How does an antibody grip a surface that mixes lysines, whose charged tips sit on long greasy stems, with polar amides and an exposed aromatic ring? That is the problem posed by this site, a loop and its neighboring strands on a DUF3143 domain-containing protein from an unclassified Pseudanabaena. All structures and binding outcomes here are computational predictions, and none has been measured.

Target sequence: MHLPSSDTPLYNHPLPAIESWLQNQGCKQDKNNVSSWYVRRNGWEAEISMDIEEIRVRYINAIAGNKDIQRVFPYSLSRRDIEDAIFTGP

Starting antibody Fv: VH: EVQLQQSGPELVKPGASVKISCKASGYTFTSYYINWVKQSHGKSLEWIGDITPNSGETSYNQKFKARATLTVDKSSSTAYMELRSLTSEDSAVYYCVKESLDRKNGQLEVVWGTGTTVTVSS VL: DIVMTQSPASLAVSLGQRATISCRASKSYSSSSKKSLHWYQQKPGQPPKLLIYLASNLESGVPVRFSGSGSGTDFTLNIHPVEEEDVATYYCQHTYGFLDTFGSGTKLEIK

Structure prediction before any mutation:
């Protein structure tokens, strides 16, 4: 899938482009919820929820004591900014 | 009608490999995960892994990761599972399984393949 | 990794009574995945058949005497009233992230 430029706000990506982008980042779509995605990297893992109004990221067991960190991003950010924010990790 | 037709039974020796096929029909093959499941001698089910047919991306149960390889052939709508370095503990029925959530009504649809019996004998 | 503990391993129930089967996950996952637990029925010589999906949703064509409940780590399948055709092995399946895990199975018999 050809993606819009990385400076394009995420809300200007068609759904297939967003899905292709997440797949290219190594994310796995939830089998039971098409708007939920999982990613595993060296040293961290996260759930990415593509909600109607916002993108929610839950970094699983990111704090001592097995606690999560949750961050929220608007779709008005560019794909580059969202990519840098999410995939750098907690 | 969704169908997953698997290859026939295999009789193999310890240390050998087996490659099982799963031909899909009745749906868009590239749109849904194919899972592989082992069931030995009426025992519990074990998930081996899954594959996204469109991209070829795989996930594996750690128990099988070193010995199993999942692949697809999009042109024939066929998924494959190869299992290497077989032992008697690998004697089982192996299933491919299509899981899909219907976006219109939210119902989970699950179709099991016909099953492939693998027998590992000394 | 998630470990699914299913109990009991076998269960004998009189016709018309209630059968209760439980599955426990070793970890709790919040949000949309808290209920990613499915129940299957398997009769000899057949592949498993889906009964309940997403913890509590009844699959089409499954009798209403089957019901599921739970979220997080503790899940239950109930069969009430038990009928002769319910003799089978029952499995739970948990899906989350990069892993699926089945329970060890519960064999239901009529006493």
């Amino acid at each position: 899938m050809h993606l819009p430029s990385s400076d394009t706000p995420l809300y200007n990506h068609p759904l297939p482009a967003i899905e292709s982008w997440l797949q290219n980042q190594g994310c796995k779509q939830d089998k039971n919820n098409v708007s939920s995605w999982y990613v595993r990297r060296n040293g961290w893992e996260a759930e990415i929820s593509m909600d109607i109004e916002e993108i929610r990221v839950r970094y699983i067991n990111a704090i001592a004591g097995n606690k999560d960190i949750q961050r929220v991003f608007p779709y008005s950010l560019s794909r580059r900014d969202i990519e840098d924010a999410i995939f750098t990790g907690p | 009608e969704v169908q997953l037709q698997q290859s026939g039974p295999e009789l193999v020796k310890p240390g050998a490999s087996v490659k099982i096929s799963c031909k899909a029909s009745g749906y868009t093959f590239t749109s849904y995960y194919i899972n592989w499941v082992k069931q030995s001698h009426g025992k519990s089910l074990e998930w081996i892994g899954d594959i996204t047919p469109n991209s070829g991306e795989t996930s594996y149960n750690q128990k099988f990761k070193a010995r199993a390889t999942l692949t697809v052939d999009k042109s024939s709508s066929t998924a494959y599972m190869e299992l290497r370095s077989l032992t008697s503990e690998d004697s089982a029925v192996y299933y491919c399984v299509k899981e899909s959530l219907d976006r219109k009504n939210g119902q989970l649809e699950v179709v099991w393949g016909t099953g492939t019996t693998v027998t590992v004998s000394s | 990794d998630i470990v699914m503990t299913q109990s009991p391993a076998s269960l004998a129930v009189s016709l018309g009574q209630r059968a209760t089967i439980s599955c426990r996950a070793s970890k709790s996952y919040s949000s949309s995945s808290k209920k990613s637990l499915h129940w299957y029925q398997q009769k000899p010589g057949q592949p498993p058949k889906l009964l309940i999906y997403l913890a509590s949703n009844l699959e089409s064509g499954v009798p209403v005497r089957f019901s599921g409940s739970g979220s997080g780590t503790d899940f239950t399948l109930n069969i009430h009233p038990v009928e002769e055709e319910d003799v089978a092995t029952y499995y739970c399946q948990h899906t989350y992230g990069f892993l699926d895990t089945f329970g060890s199975g519960t064999k239901l018999e009529i006493k």

Numbering runs sequentially along each chain and follows no antibody scheme. Antibody residues are marked heavy-chain or light-chain. Each mutant is made from, and compared with, the template: the best design so far, initially the starting Fv.

Q: Should I expect heavy-chain Y33D with light-chain G97H and F98Q to leave binding intact, or change it?

A: Change it, much for the worse, in the prediction. Heavy-chain Y33 in CDR-H1 lies against target K28 and K31 and hydrogen-bonds to the Q29 backbone. In CDR-L3, light-chain F98 covers target K28, Y38, V39 and R40, while light-chain G97 grazes K28 and Y38. The mutant cannot be placed confidently. Losing both rings and crowding the glycine position are plausible, inseparable causes.

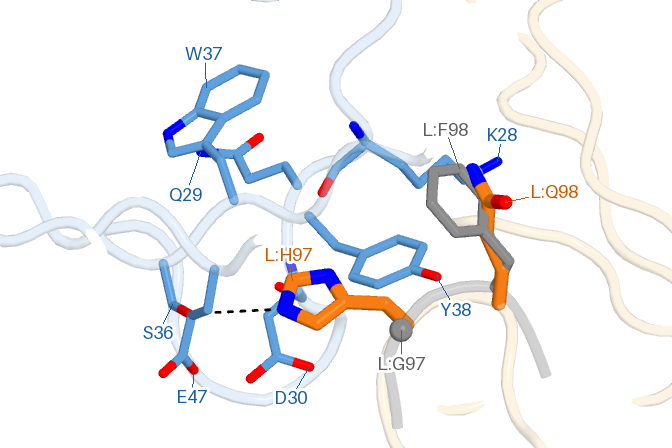
Light-chain G97H and F98Q near target K28 and Y38, with old side chains gray, new ones orange and target residues blue. In every panel, a dashed line is a polar contact in that particular model; some don't hold up in repeat predictions, and the text doesn't count them.

Q: Is the heavy-chain Y32G mutant predicted to be a better binder than the template?

A: No, they are on par. Neither tyrosine nor glycine at this CDR-H1 position touches the target steadily, which probably explains why the ring is dispensable. The template stays.

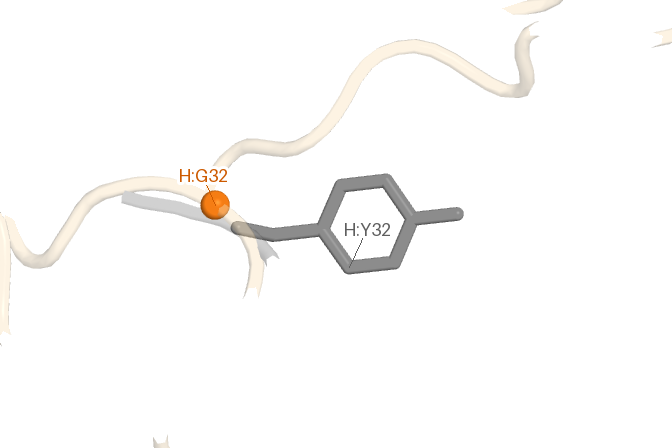
Heavy-chain Y32G, with no target residue near enough to draw.

Q: Does heavy-chain L101F with light-chain Y96F and F98V weaken binding?

A: Yes, the predicted loss is large. Heavy-chain L101 in CDR-H3 rests on target N32. Light-chain Y96 in CDR-L3 lies against target Y38 and I60 and hydrogen-bonds to R58. The mutant removes that tyrosine's hydroxyl, enlarges the leucine and shrinks the broad light-chain F98 ring to valine. No reliable pose emerges, and no single mutation can be blamed.

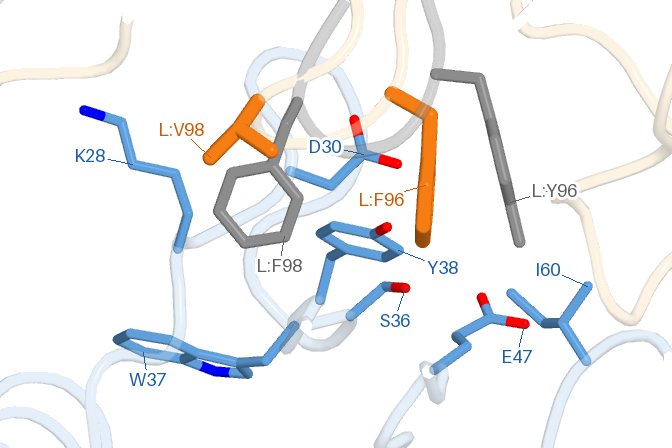
Light-chain Y96F and F98V near target K28, Y38, E47 and I60.

Q: Which label fits heavy-chain E99Q with light-chain S30N and S31E: beneficial, detrimental or neutral?

A: Neutral, as computed. In CDR-L1, light-chain S30 only brushes target E47 and R58, whereas the longer asparagine hydrogen-bonds to E47 and leans on R58. Light-chain position 31 makes no lasting contact either way, and heavy-chain position 99 stays marginal near target K31. The added contacts bring no net gain, so the template stays.

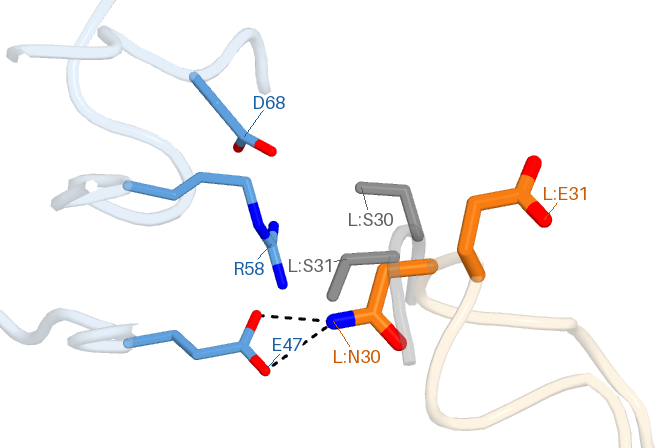
Light-chain S30N and S31E near target E47, R58 and D68.

Q: Would light-chain S30R and D100G leave binding intact, or change it?

A: The model expects a change, far for the worse. Light-chain D100 in CDR-L3 forms a salt bridge with target K31, which glycine cannot do. Arginine at light-chain 30 would also bring positive charge near target R58. Either could hurt, but without a trustworthy pose this remains inference.

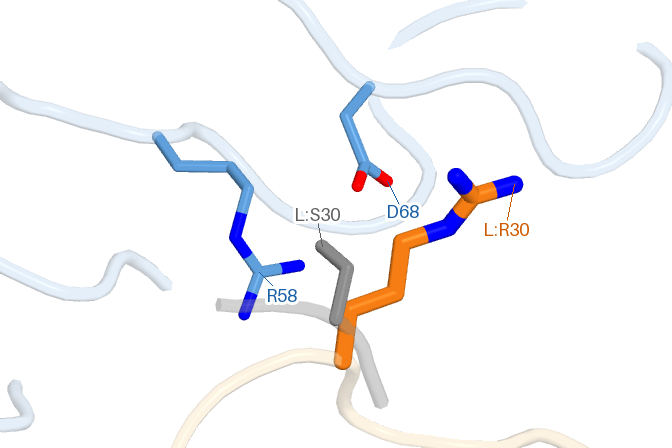
Light-chain S30R near target R58 and D68.

Q: Would the light-chain S31K and Y96P mutant bind better than the template?

A: No, it is predicted to be far poorer, and its placement is uncertain. Light-chain S31 has no steady contact to lose. Proline at light-chain 96 removes the ring lying on target Y38 and I60, forfeits the hydrogen bond to R58 and constrains the backbone. It is the likelier culprit, though it is not tested alone.

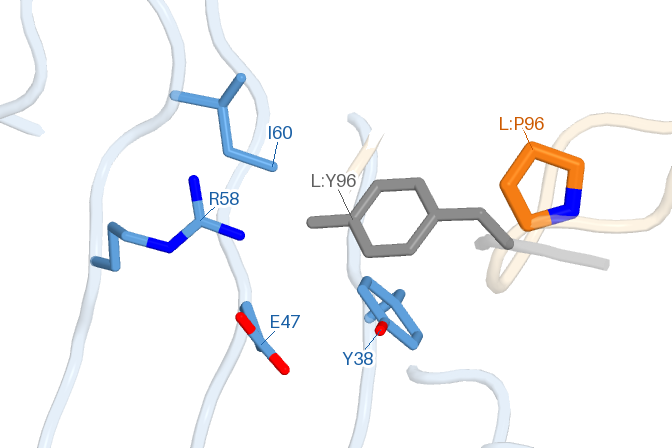
Light-chain Y96P near target Y38, E47, R58 and I60.

Q: Does heavy-chain E57L weaken binding?

A: No, it strengthens predicted binding. The CDR-H2 glutamate has no steady partner, whereas leucine settles against target K28, and light-chain S30 gains a hydrogen bond to target E47. An acid might seem the natural neighbor for lysine, but here a nonpolar side chain appears more useful, probably by covering the lysine's hydrocarbon stem. This mutant becomes the template.

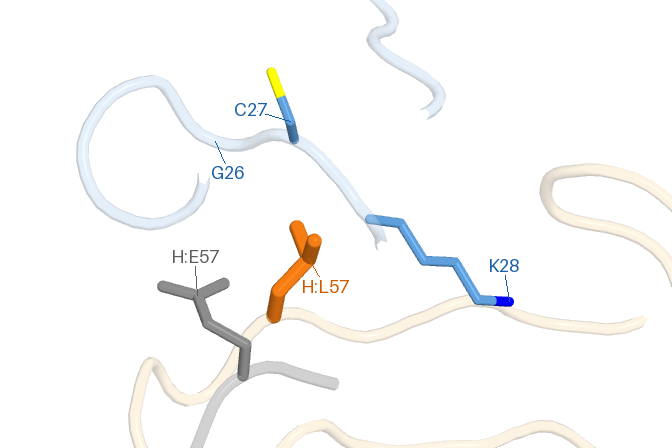
Heavy-chain E57L beside target G26, C27 and K28.

Q: Is heavy-chain Y33R and N54G with light-chain Y29T beneficial, detrimental or neutral?

A: Strongly detrimental, by prediction. Arginine at heavy-chain 33 keeps the tyrosine's bond to the target Q29 backbone but stops packing on Q29 and K31, and sets positive charge beside K28. Glycine loses the hydrogen bond from heavy-chain N54 to target Q23, while light-chain position 29 stays out of contact.

Target K31 also changes partners, losing heavy-chain N35 and D50 and gaining heavy-chain E99 and light-chain T95, and heavy-chain R103 leaves target V34. The damage seems to spread beyond the mutated positions.

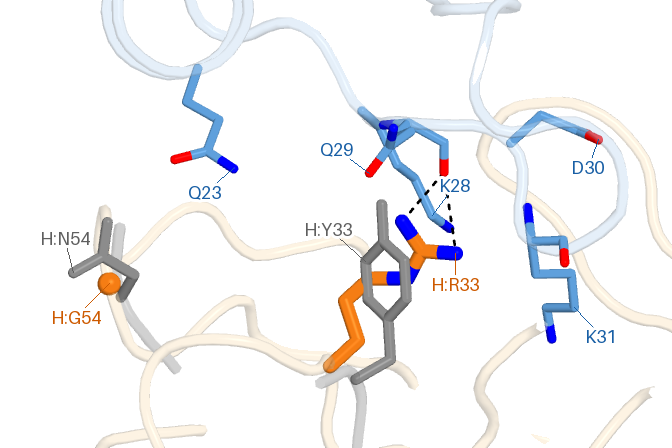
Heavy-chain Y33R and N54G near target Q23, K28, Q29 and K31.

Q: Should I expect heavy-chain D50I with light-chain L54F and F98R to preserve binding, or change it?

A: Change it, with a severe predicted loss and no dependable pose. Heavy-chain D50 in CDR-H2 forms salt bridges with target K28 and K31, which isoleucine cannot replace. Light-chain L54 in CDR-L2 rests on target N32, where phenylalanine may be too bulky. Arginine at light-chain 98 would put a cation where a ring meets target K28 and R40. Any of these might contribute.

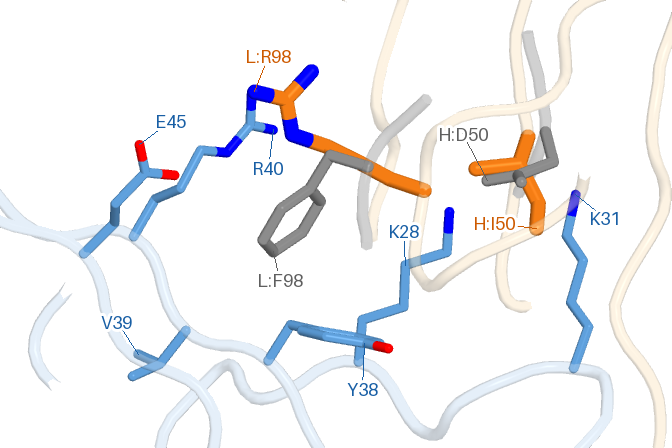
Light-chain F98R and heavy-chain D50I, laid onto the earlier design's pose, near target K28, K31, Y38 and R40.

Q: Is heavy-chain L108R with light-chain T95N and L99T an improvement on the template?

A: Yes, it is the better binder in the model. Heavy-chain L108 in CDR-H3 merely grazes target N32, whereas arginine hydrogen-bonds to it. Light-chain position 95 bonds to that same asparagine before and after, and light-chain position 99 has no steady contact in either form. Polar partners suit an amide, but this comparison cannot assign the credit. All three mutations enter the template.

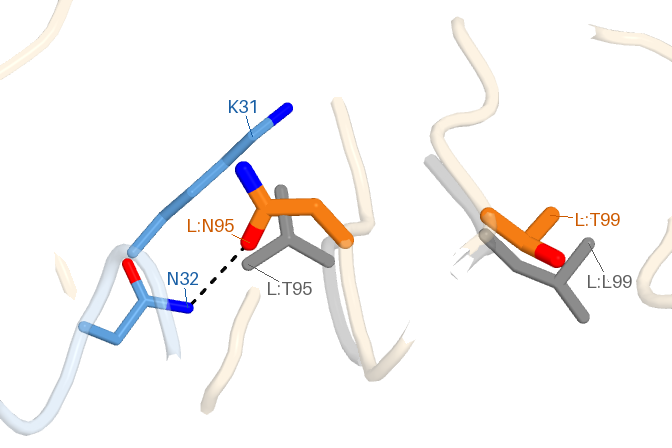
Light-chain T95N and L99T near target K31 and N32.

Q: Does light-chain N95R weaken predicted binding?

A: Yes, greatly. The asparagine's hydrogen bond to target N32 disappears, and arginine presses against target K31, bringing like charges together. Threonine and asparagine both fit here, so this CDR-L3 position appears to favor a small, uncharged polar group.

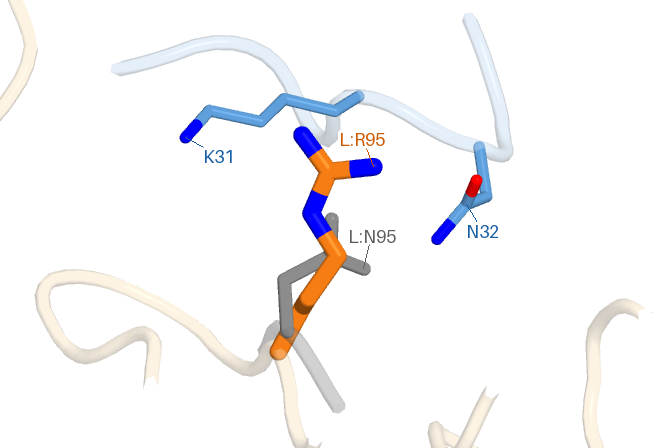
Light-chain N95R beside target K31 and N32.

Q: Which label fits light-chain F98I with D100A: beneficial, detrimental or neutral?

A: Detrimental, by a wide computed margin. Isoleucine still touches target Y38 and bonds to K28 through its backbone, but loses the ring's packing on K28, V39 and R40. Alanine gives up the salt bridge to target K31. Heavy-chain F33's place is still held by tyrosine, which slips off target Q29, while heavy-chain N54 and L57 lose target Q23 and K28 respectively. The paired changes seem to loosen the wider interface.

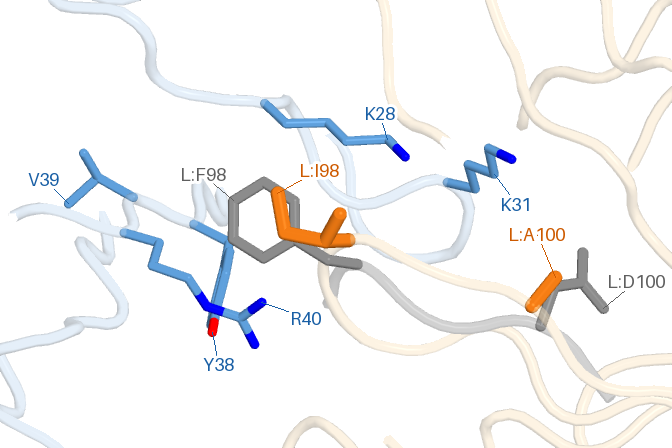
Light-chain F98I and D100A near target K28, K31, Y38, V39 and R40.

Q: Would heavy-chain R108L leave binding intact, or change it?

A: Leave it intact, according to the model. The hydrogen bond to target N32 goes, and leucine only skims K31. This reversal suggests that the earlier gain does not depend on the arginine, pointing instead to light-chain T95N, L99T or both, though their contacts do not show why. The template keeps arginine.

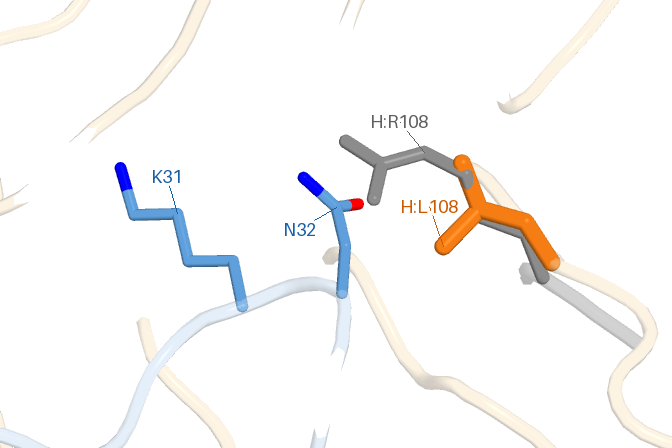
Heavy-chain R108L near target K31 and N32.

Q: Does heavy-chain Y33R alone make a better binder than the template?

A: No, a poorer one is predicted. Arginine retains the tyrosine's packing on target K28 and K31 and its bond to the Q29 backbone, but loses the packing on Q29 and brings its charge close to K28. Repulsion and the loss of a flat ring are reasonable explanations.

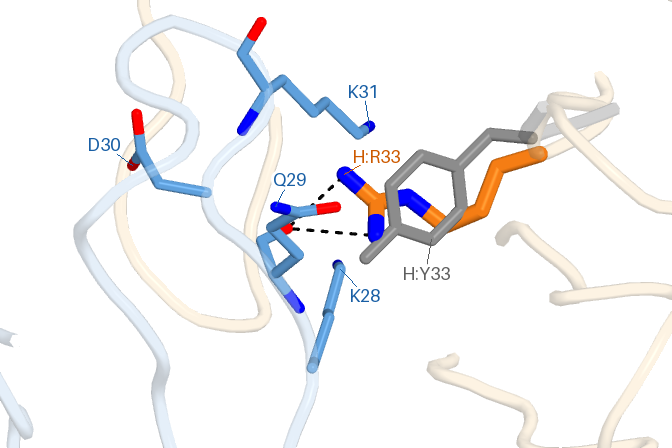
Heavy-chain Y33R among target K28, Q29, D30 and K31.

Q: Does heavy-chain Y33F with light-chain S32L weaken binding?

A: No, the pair is predicted to strengthen it. Phenylalanine preserves the packing on target K28, Q29 and K31 while giving up the backbone hydrogen bond. Light-chain position 32 trades a hydrogen bond to target E47 for leucine packing on S36, and heavy-chain R108 gains a bond to the target K31 backbone. The ring seems to matter more than its hydroxyl, although neither mutation can claim the gain alone. Both join the template.

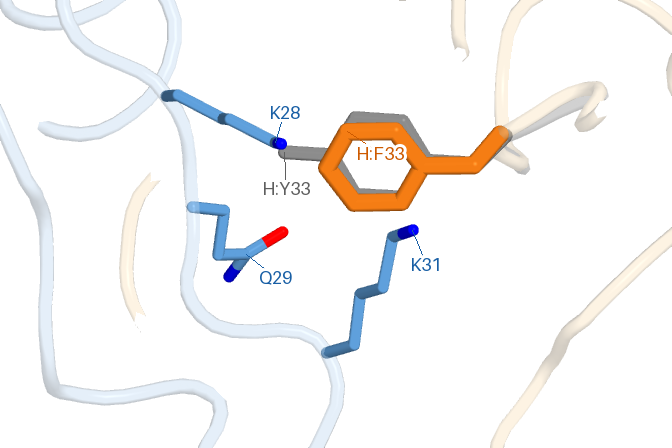
Heavy-chain Y33F against target K28, Q29 and K31.

Q: Is heavy-chain Q107E and R108L with light-chain N95T beneficial, detrimental or neutral?

A: Detrimental, as modelled. Heavy-chain position 107 stays out of contact. Leucine at heavy-chain 108 loses the hydrogen bonds to target N32 and the K31 backbone, threonine at light-chain 95 now only brushes N32, and light-chain L32 leaves target S36. Since R108L is tolerated in an earlier template, the cost may come from thinning the bonds around N32 on both sides at once.

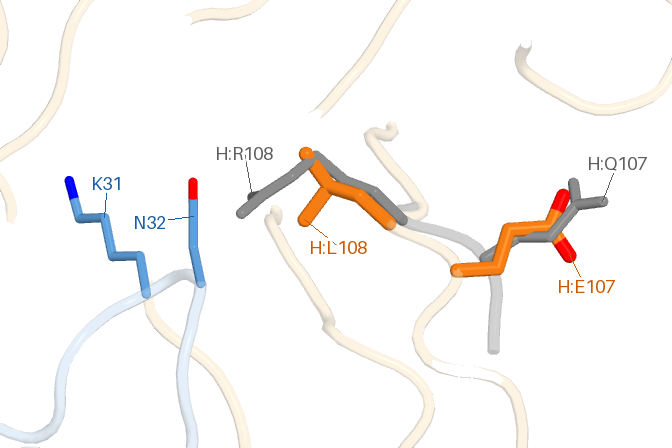
Heavy-chain R108L and Q107E near target K31 and N32.

Q: Should I expect heavy-chain T58E and L101V with light-chain N95T to leave binding intact, or change it?

A: Leave it intact, the prediction says. Heavy-chain position 58 loses a glancing touch on target R40. Valine at heavy-chain 101 packs on target N32 and V34, where leucine now only grazes V34. This time threonine at light-chain 95 keeps the hydrogen bond to N32, which may help explain the tolerance. The template stays.

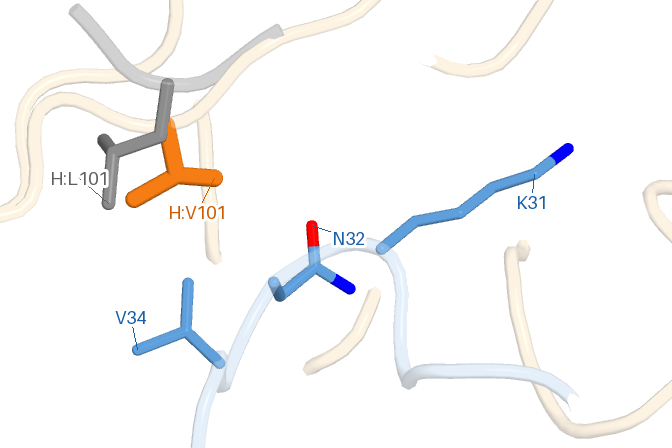
Heavy-chain L101V near target K31, N32 and V34.

Q: Is the heavy-chain T52V mutant predicted to be a better binder than the template?

A: No, they are about equal. Threonine and the similarly shaped valine both just reach Q23 on a target helix, so this CDR-H2 hydroxyl apparently contributes little. The template stays.

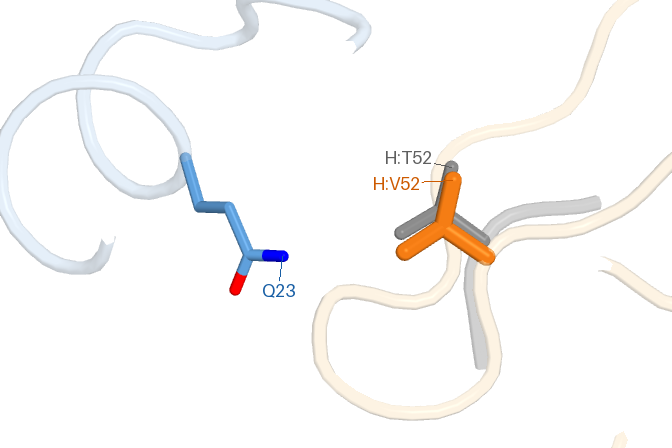
Heavy-chain T52V near target Q23.

The best design overall carries heavy-chain Y33F, E57L and L108R with light-chain S32L, T95N and L99T. It is predicted to bind far better than the starting Fv, with a confidently modelled interface.

Final sequence: VH: EVQLQQSGPELVKPGASVKISCKASGYTFTSYFINWVKQSHGKSLEWIGDITPNSGLTSYNQKFKARATLTVDKSSSTAYMELRSLTSEDSAVYYCVKESLDRKNGQREVVWGTGTTVTVSS VL: DIVMTQSPASLAVSLGQRATISCRASKSYSSLSKKSLHWYQQKPGQPPKLLIYLASNLESGVPVRFSGSGSGTDFTLNIHPVEEEDVATYYCQHNYGFTDTFGSGTKLEIK

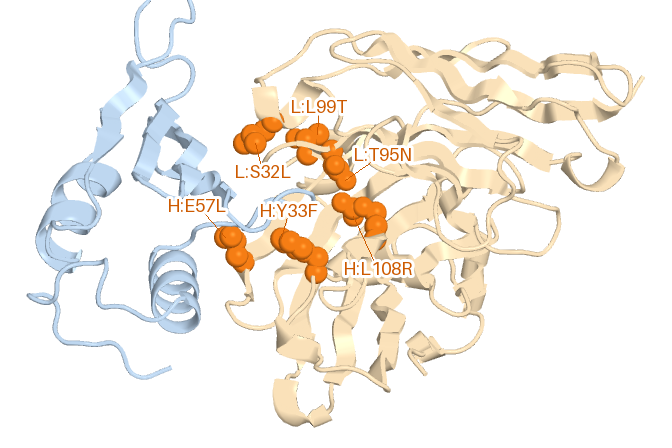
The final complex, with the target pale blue, the antibody pale orange and side chains that differ from the start as orange spheres.

The predictions favor a binder that meets both parts of the target's loop lysines, K28 and K31. Acids at heavy-chain 50 and 99 and light-chain 100 answer the charges, helped by hydrogen bonds from heavy-chain N35 and S59. An aromatic ring at heavy-chain 33 lies on the lysines, and leucine at heavy-chain 57, the only gain traced to a single mutation, adds cover on K28.

On the strands, the predictions favor keeping light-chain Y96 against target Y38 and E47, and light-chain F98 across K28, Y38, V39 and R40. Mutants that replace either ring or remove the acid at heavy-chain 50 or light-chain 100 all fare far worse, though always with other mutations present. Target N32 suits polar partners, including light-chain H38 and a small hydrogen-bonding residue at light-chain 95.

The clearest thing to avoid is arginine at heavy-chain 33 or light-chain 95, close to the lysines' charges. Peripheral positions such as heavy-chain 32 and 52 tolerate the changes tried, with no predicted gain.